# Mutating a minibinder against scallop profilin

A tyrosine on the C-terminal helix of profilin from scallops (Pectinidae) is the landmark of this site, offering a broad aromatic surface beside an acidic patch. Our 68-residue minibinder meets it with helices 3 and 4. All structures and binding outcomes here are computed predictions, not measurements.

Target sequence: MSWKDYVEKSLRGNDGEDGSYMAGVFSLNGAPLAVHPSEFVPTDVQVKRLIDVIDGKDLEQLQTNGCIFHGMKFAFLKTDVNMVCLQRKRMKEGEELLENSRWPLCAYKTKQCILIRISKLGPVSGRENTGKTGQIGDYLNANLS

Starting binder: LEELLKNFTDEQIEEAIDEPSPLEIFIRIADILQANNPGFTRLQVRDAALEVFKWIMEQKAIKEAASQ

Predicted complex (target, then binder):
Amino acid sequence: MSWKDYVEKSLRGNDGEDGSYMAGVFSLNGAPLAVHPSEFVPTDVQVKRLIDVIDGKDLEQLQTNGCIFHGMKFAFLKTDVNMVCLQRKRMKEGEELLENSRWPLCAYKTKQCILIRISKLGPVSGRENTGKTGQIGDYLNANLS
Amino acid sequence: LEELLKNFTDEQIEEAIDEPSPLEIFIRIADILQANNPGFTRLQVRDAALEVFKWIMEQKAIKEAASQ
């Protein structure tokens, strides 16, 4: 299975459509291995920031200030083994962000790569977004090591 | 393992063995285990699913070898 298959098929999910999510597989140095859509190209620094948080580095700063990722601002929600979960928030005080645009983000660090999935189906999709990313991450960790 | 396999019908096991995608096999197993054990944490489901997955992949390999 190619990295392109992971972002276009596996991370898409059963109920996903092309426009309902963004996903990427990145090296542990932050370089993209595959992305969907092709415009989903966060910087290597932004990807490495999420890796660092999963590894426990500077977690308090993220909890307090959130982070910028792919031109959007995200607030911290939680960590779990090998993962961090965020939710999109307004860029600036006073800026309006529609409820359906409060997109959940899940990042899962495997032994060889990091999976990042953002659901565009609003905040109610957070559990499913995290579940799908986690299942695929758990599989990769067990079978690509 | 025998205790974990009680979560599956014979049909579910056969469908998993016949599924060509190892990733889809893992997902099927994890979903069934979570549905039958709503109190399991993500890590408990993961550990259980990996054990069943290993057994299913062994059965799949045996079946494929027998057909060649």

That tyrosine is profilin's Y139, initially contacted by binder residues P22, L23, F26 and F53. Mutations are always in the binder, and residues numbered above 68 are always profilin's. Each candidate is made from, and compared with, the best design so far, called the parent.

## F26Y + R46N

F26 on helix 3 lies against profilin's D138 and Y139, while R46 on helix 4 rests on D138. With F26Y + R46N, we likely have a far poorer binder than the parent, by prediction. No reliable placement emerges. An awkwardly buried hydroxyl or the shorter reach of asparagine could be responsible.

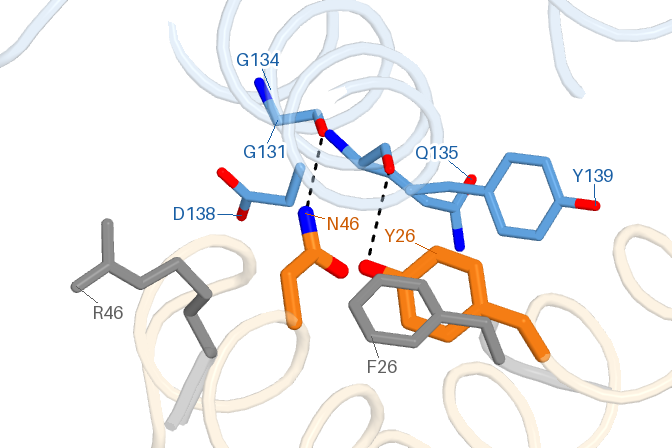
F26Y + R46N near target Q135, D138 and Y139, with old side chains gray, new ones orange and target residues blue. The close-ups each come from a single predicted structure, whose polar contacts are dashed; some don't hold up in repeat predictions, and the text doesn't count them.

## P22K + F26M + R42K

P22 and F26 both touch Y139. R42, on helix 4, forms salt bridges with profilin's D80 and D138, hydrogen-bonds to the V81 backbone and leans on M83. Applied to the parent, P22K + F26M + R42K strongly disfavors predicted binding. The complex becomes uncertain. Lysine keeps the charge but probably cannot reproduce arginine's spread of hydrogen bonds, and losing the rings beside Y139 may also hurt.

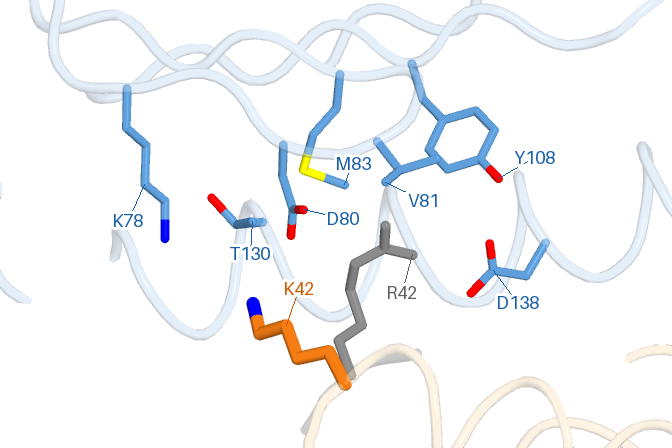
R42K laid onto the parent's pose, near target D80, V81, M83 and D138.

## A30P + R42Q

A30 on helix 3 only grazes Q135, while R42 spans the two aspartates. Consider A30P + R42Q, which is predicted to worsen binding greatly. The model cannot place this binder with confidence. Proline may distort the helix, and glutamine has no charge to offer the acidic patch.

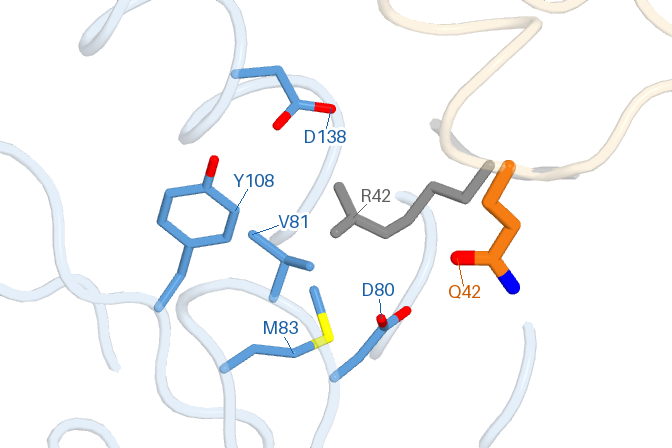
R42Q laid onto the parent's pose, near target D80, V81 and D138.

## A30S + I62L

A30 sits at the edge of Q135, and I62 on helix 4 makes no lasting target contact. My read on A30S + I62L: probably a gain in predicted affinity. S30 still only grazes Q135, and binder F53 loosens from Y139, so the contacts do not explain the gain. Both mutations enter the parent.

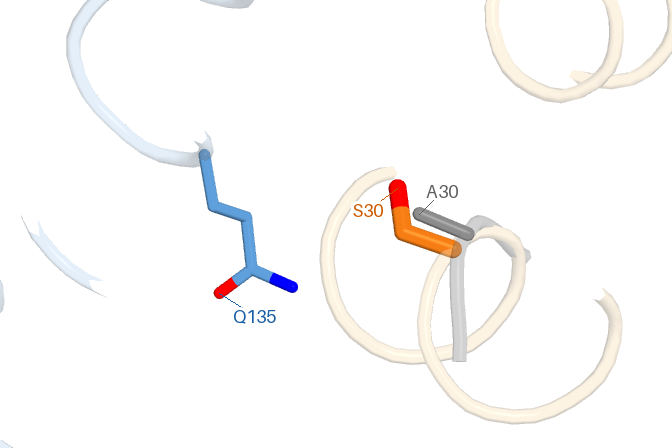
A30S beside target Q135.

## R42A + L43F

R42 holds its polar network, and its helix 4 neighbor L43 rests on profilin's loop residue V81. The model says R42A + L43F greatly weakens the interface. No dependable binding mode remains. Alanine cannot form salt bridges, which seems the simplest explanation, although phenylalanine could also crowd the loop.

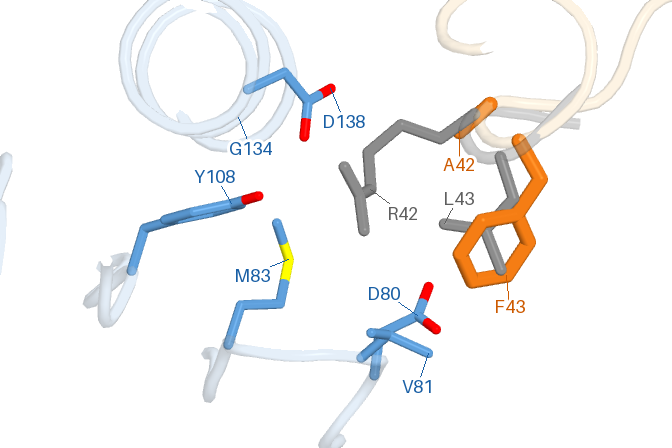
R42A + L43F near target D80, V81, M83 and D138.

## L23N + I27L

On helix 3, L23 nestles against profilin's M1, I136 and Y139, and I27 touches Q135. L23N + I27L in the binder: likely far poorer than the parent in modelled binding. Its position on profilin is unresolved. I suspect a polar amide suits leucine's greasy surroundings badly, though the altered branching at 27 may contribute.

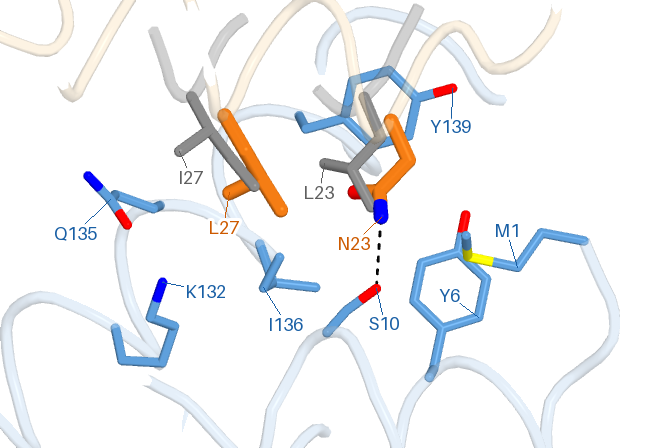
L23N + I27L near target M1, Y6, Q135, I136 and Y139.

## F26L + I27M + R42S

F26 covers Q135, D138 and Y139, I27 adjoins Q135, and R42 pairs with the aspartates. Applied to the parent, F26L + I27M + R42S is computed to disfavor binding heavily. There is no trustworthy pose to inspect, but giving up both an aromatic face and a long, charged side chain plausibly explains it.

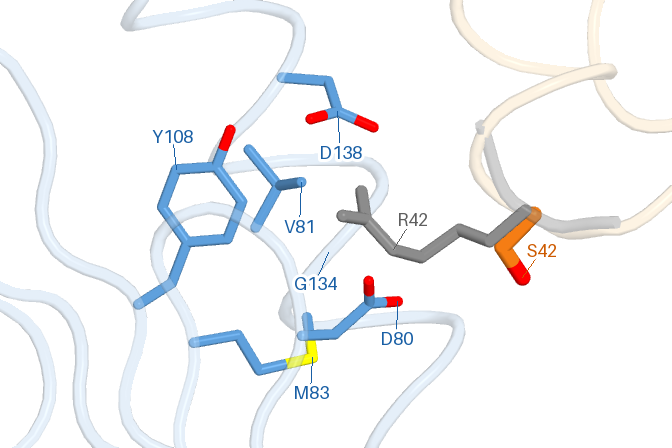
R42S laid onto the parent's pose, near target D80, M83 and D138.

## P22E + L50A

P22 rests on Y139, and L50 on helix 4 covers A142. Consider P22E + L50A, which tends to worsen binding in the prediction. E22 merely brushes Y139 and L144, A50 scarcely reaches A142 and L144, and binder F26 loses Q135. Thinner nonpolar packing is the likely cost, and the parent stays.

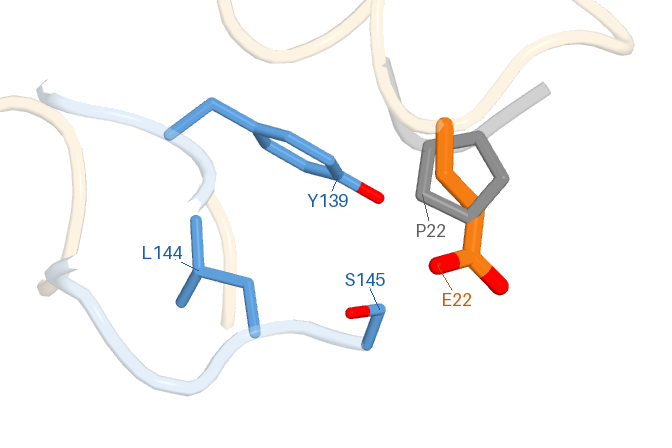
P22E near target Y139, L144 and S145.

## E51A + F53M

On helix 4, E51 has no steady target partner, and F53 only skims Y139 and N143. I read E51A + F53M as a probable gain in computed affinity. M53 now packs against Y139. Binder I27 picks up I136 and R42 picks up G134, while L23 loses I136 and F26 loses D138. Flexible methionine may fit better, or alanine may steady the helix. Both carry forward.

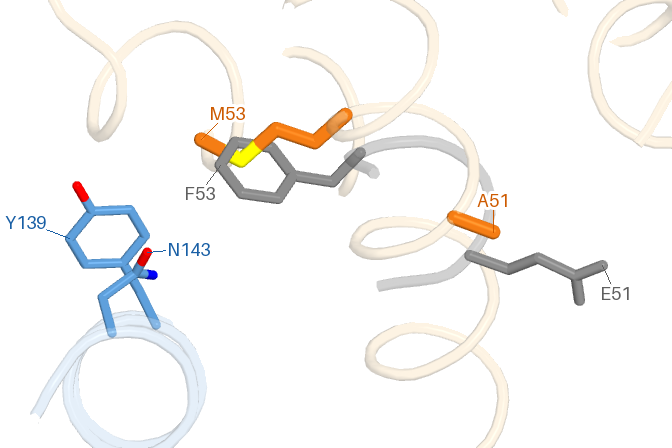
E51A + F53M, with target Y139 and N143.

## A16L + D31N + L50I

A16 on helix 2 makes no stable target contact, D31 on helix 3 hydrogen-bonds to Q135, and L50 touches A142. The model says A16L + D31N + L50I strengthens the interface, and this becomes the parent.

N31 and I50 keep those contacts, while L16 stays unengaged. Binder L23 regains I136 and F26 gains D138 and L144, but the contacts just acquired by I27, R42 and M53 lapse. Removing a negative charge near an acidic surface may help, though no mutation is isolated.

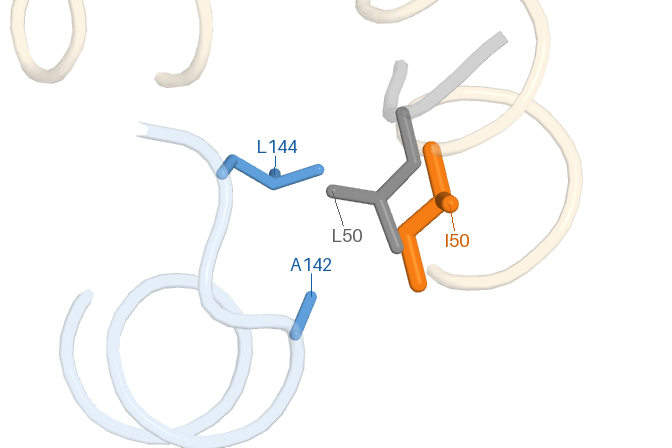
L50I beside target A142 and L144.

## I27F + R46K

I27 lies against Q135, and R46 against D138. With I27F + R46K, the prediction is a far poorer binder than the parent. Yet F27 reaches both Q135 and I136, and K46 still touches D138. Binder F26 loses Q135, perhaps nudged by the new ring, but the contacts hardly explain so large a drop.

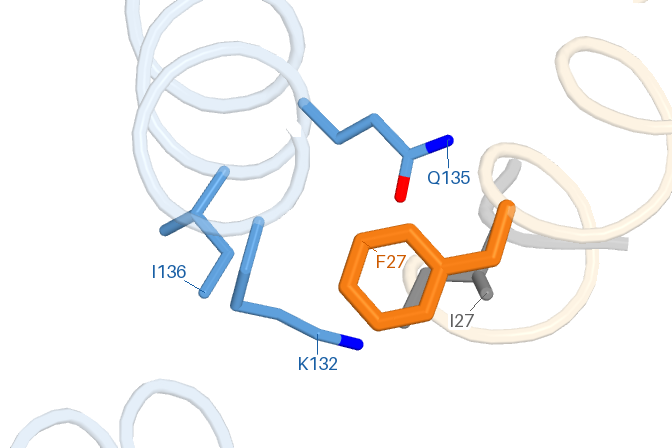
I27F near target K132, Q135 and I136.

## E11Q + E15A

Neither of these helix 2 glutamates steadily contacts profilin. Applied to the parent, E11Q + E15A is predicted to be roughly binding-neutral. The replacements also stay clear of the target, suggesting these charges matter little for recognition. The parent is unchanged.

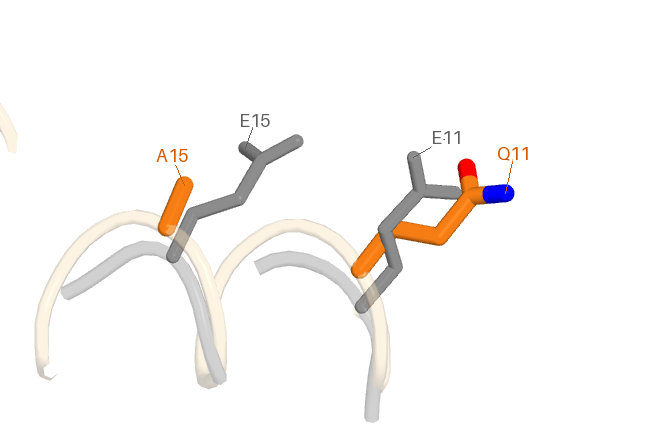
E11Q + E15A, with no target residue close enough to draw.

## E15A + L43V + R46G

E15 is outside the interface, L43 touches V81, and R46 touches D138. Consider E15A + L43V + R46G, which is expected to improve binding. A15 stays unengaged, V43 keeps V81, G46 hardly reaches D138, and binder L23 loses I136. These contacts offer no clear explanation, though removing a second arginine beside D138 might relieve crowding around R42. All three mutations are kept.

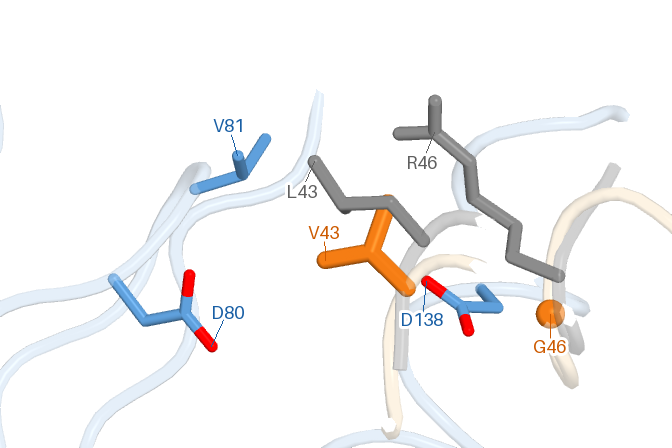
L43V + R46G near target D80, V81 and D138.

## P22L + R42K

P22 now touches Y139 and S145, and R42 retains its original network. My read on P22L + R42K: probably a large loss in predicted affinity. The binder finds no convincing seat. As with the earlier lysine, charge alone may be insufficient at 42, although both candidates also replace the proline.

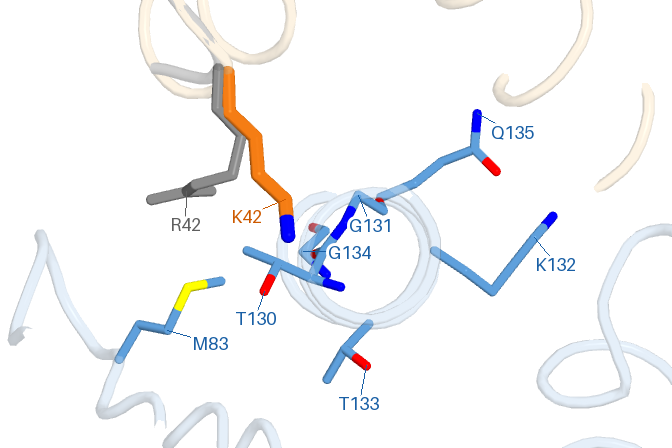
R42K laid onto the parent's pose, near target M83, T130, G134 and Q135.

## G46R + I50L

G46 barely meets D138, while I50 lies against A142 and L144. The model says G46R + I50L, restoring two starting residues, greatly weakens the interface. R46 packs against D138 again and binder L23 recovers I136, but L50 reaches only A142. Binder P22 loses S145, F26 loses L144 and S30 loses Q135. The pair may shift the binder away from profilin's C-terminal tail.

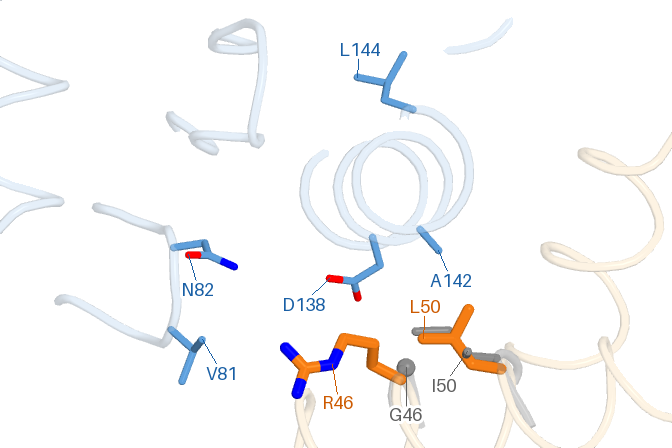
G46R + I50L near target D138, A142 and L144.

## F26M + I27L + M53Q

F26 spans Q135, D138, Y139 and L144, I27 touches Q135 and I136, and M53 rests on L144. F26M + I27L + M53Q in the binder: likely far weaker than the parent in predicted binding. No secure arrangement appears. Losing the ring, reshaping its neighbor and making position 53 polar could each erode the packing.

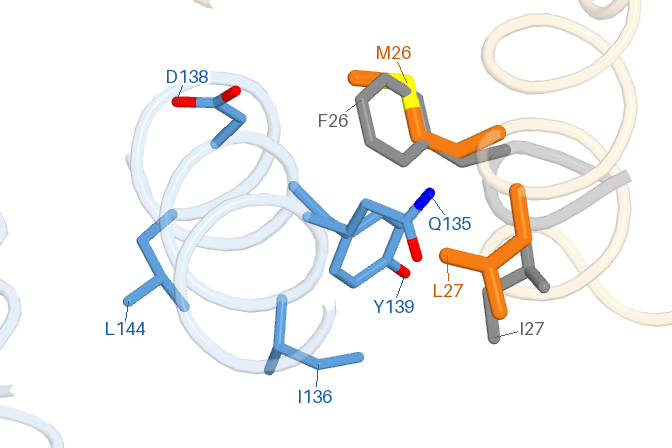
F26M + I27L near target Q135, I136, D138, Y139 and L144.

## What this profilin surface wants

The best design is the parent established by E15A + L43V + R46G, which also carries A16L, A30S, D31N, L50I, E51A, F53M and I62L. It is predicted to bind far better than the start, with a confidently modelled interface.

Final binder: LEELLKNFTDEQIEALIDEPSPLEIFIRISNILQANNPGFTRVQVGDAAIAVMKWIMEQKALKEAASQ

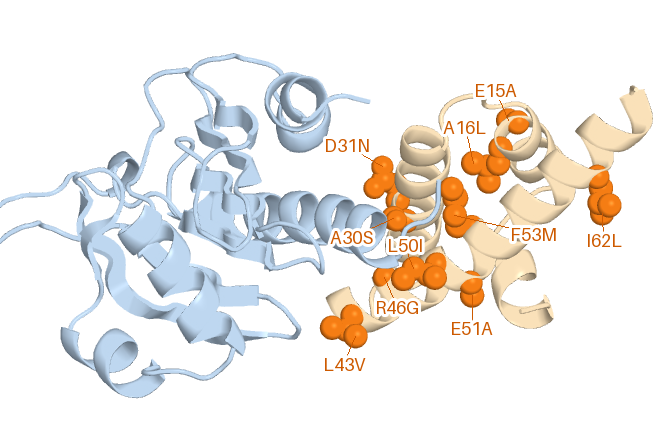
The final complex, with profilin pale blue, the binder pale orange and side chains that differ from the start as orange spheres.

The predictions favor an arginine at binder position 42, bridging profilin's D80 and D138 and hydrogen-bonding to the V81 backbone. They also favor a nonpolar face of P22, L23, F26 and I27 along the target helix from Q135 to Y139, with L23 reaching profilin's M1 and Y6. Every candidate altering any of these five positions fares worse, though none changes just one residue.

Around that core, the favored binder has a small serine at 30 and a hydrogen-bonding asparagine at 31 facing Q135, valine at 43 against V81, glycine at 46, and hydrophobic I50 and M53 reaching L144. These arrive in groups, so their individual worth is uncertain. The predictions argue against trading away the arginine at 42, even for lysine, putting polar groups in the nonpolar face or proline at 30, and combining a bulky arginine at 46 with leucine at 50.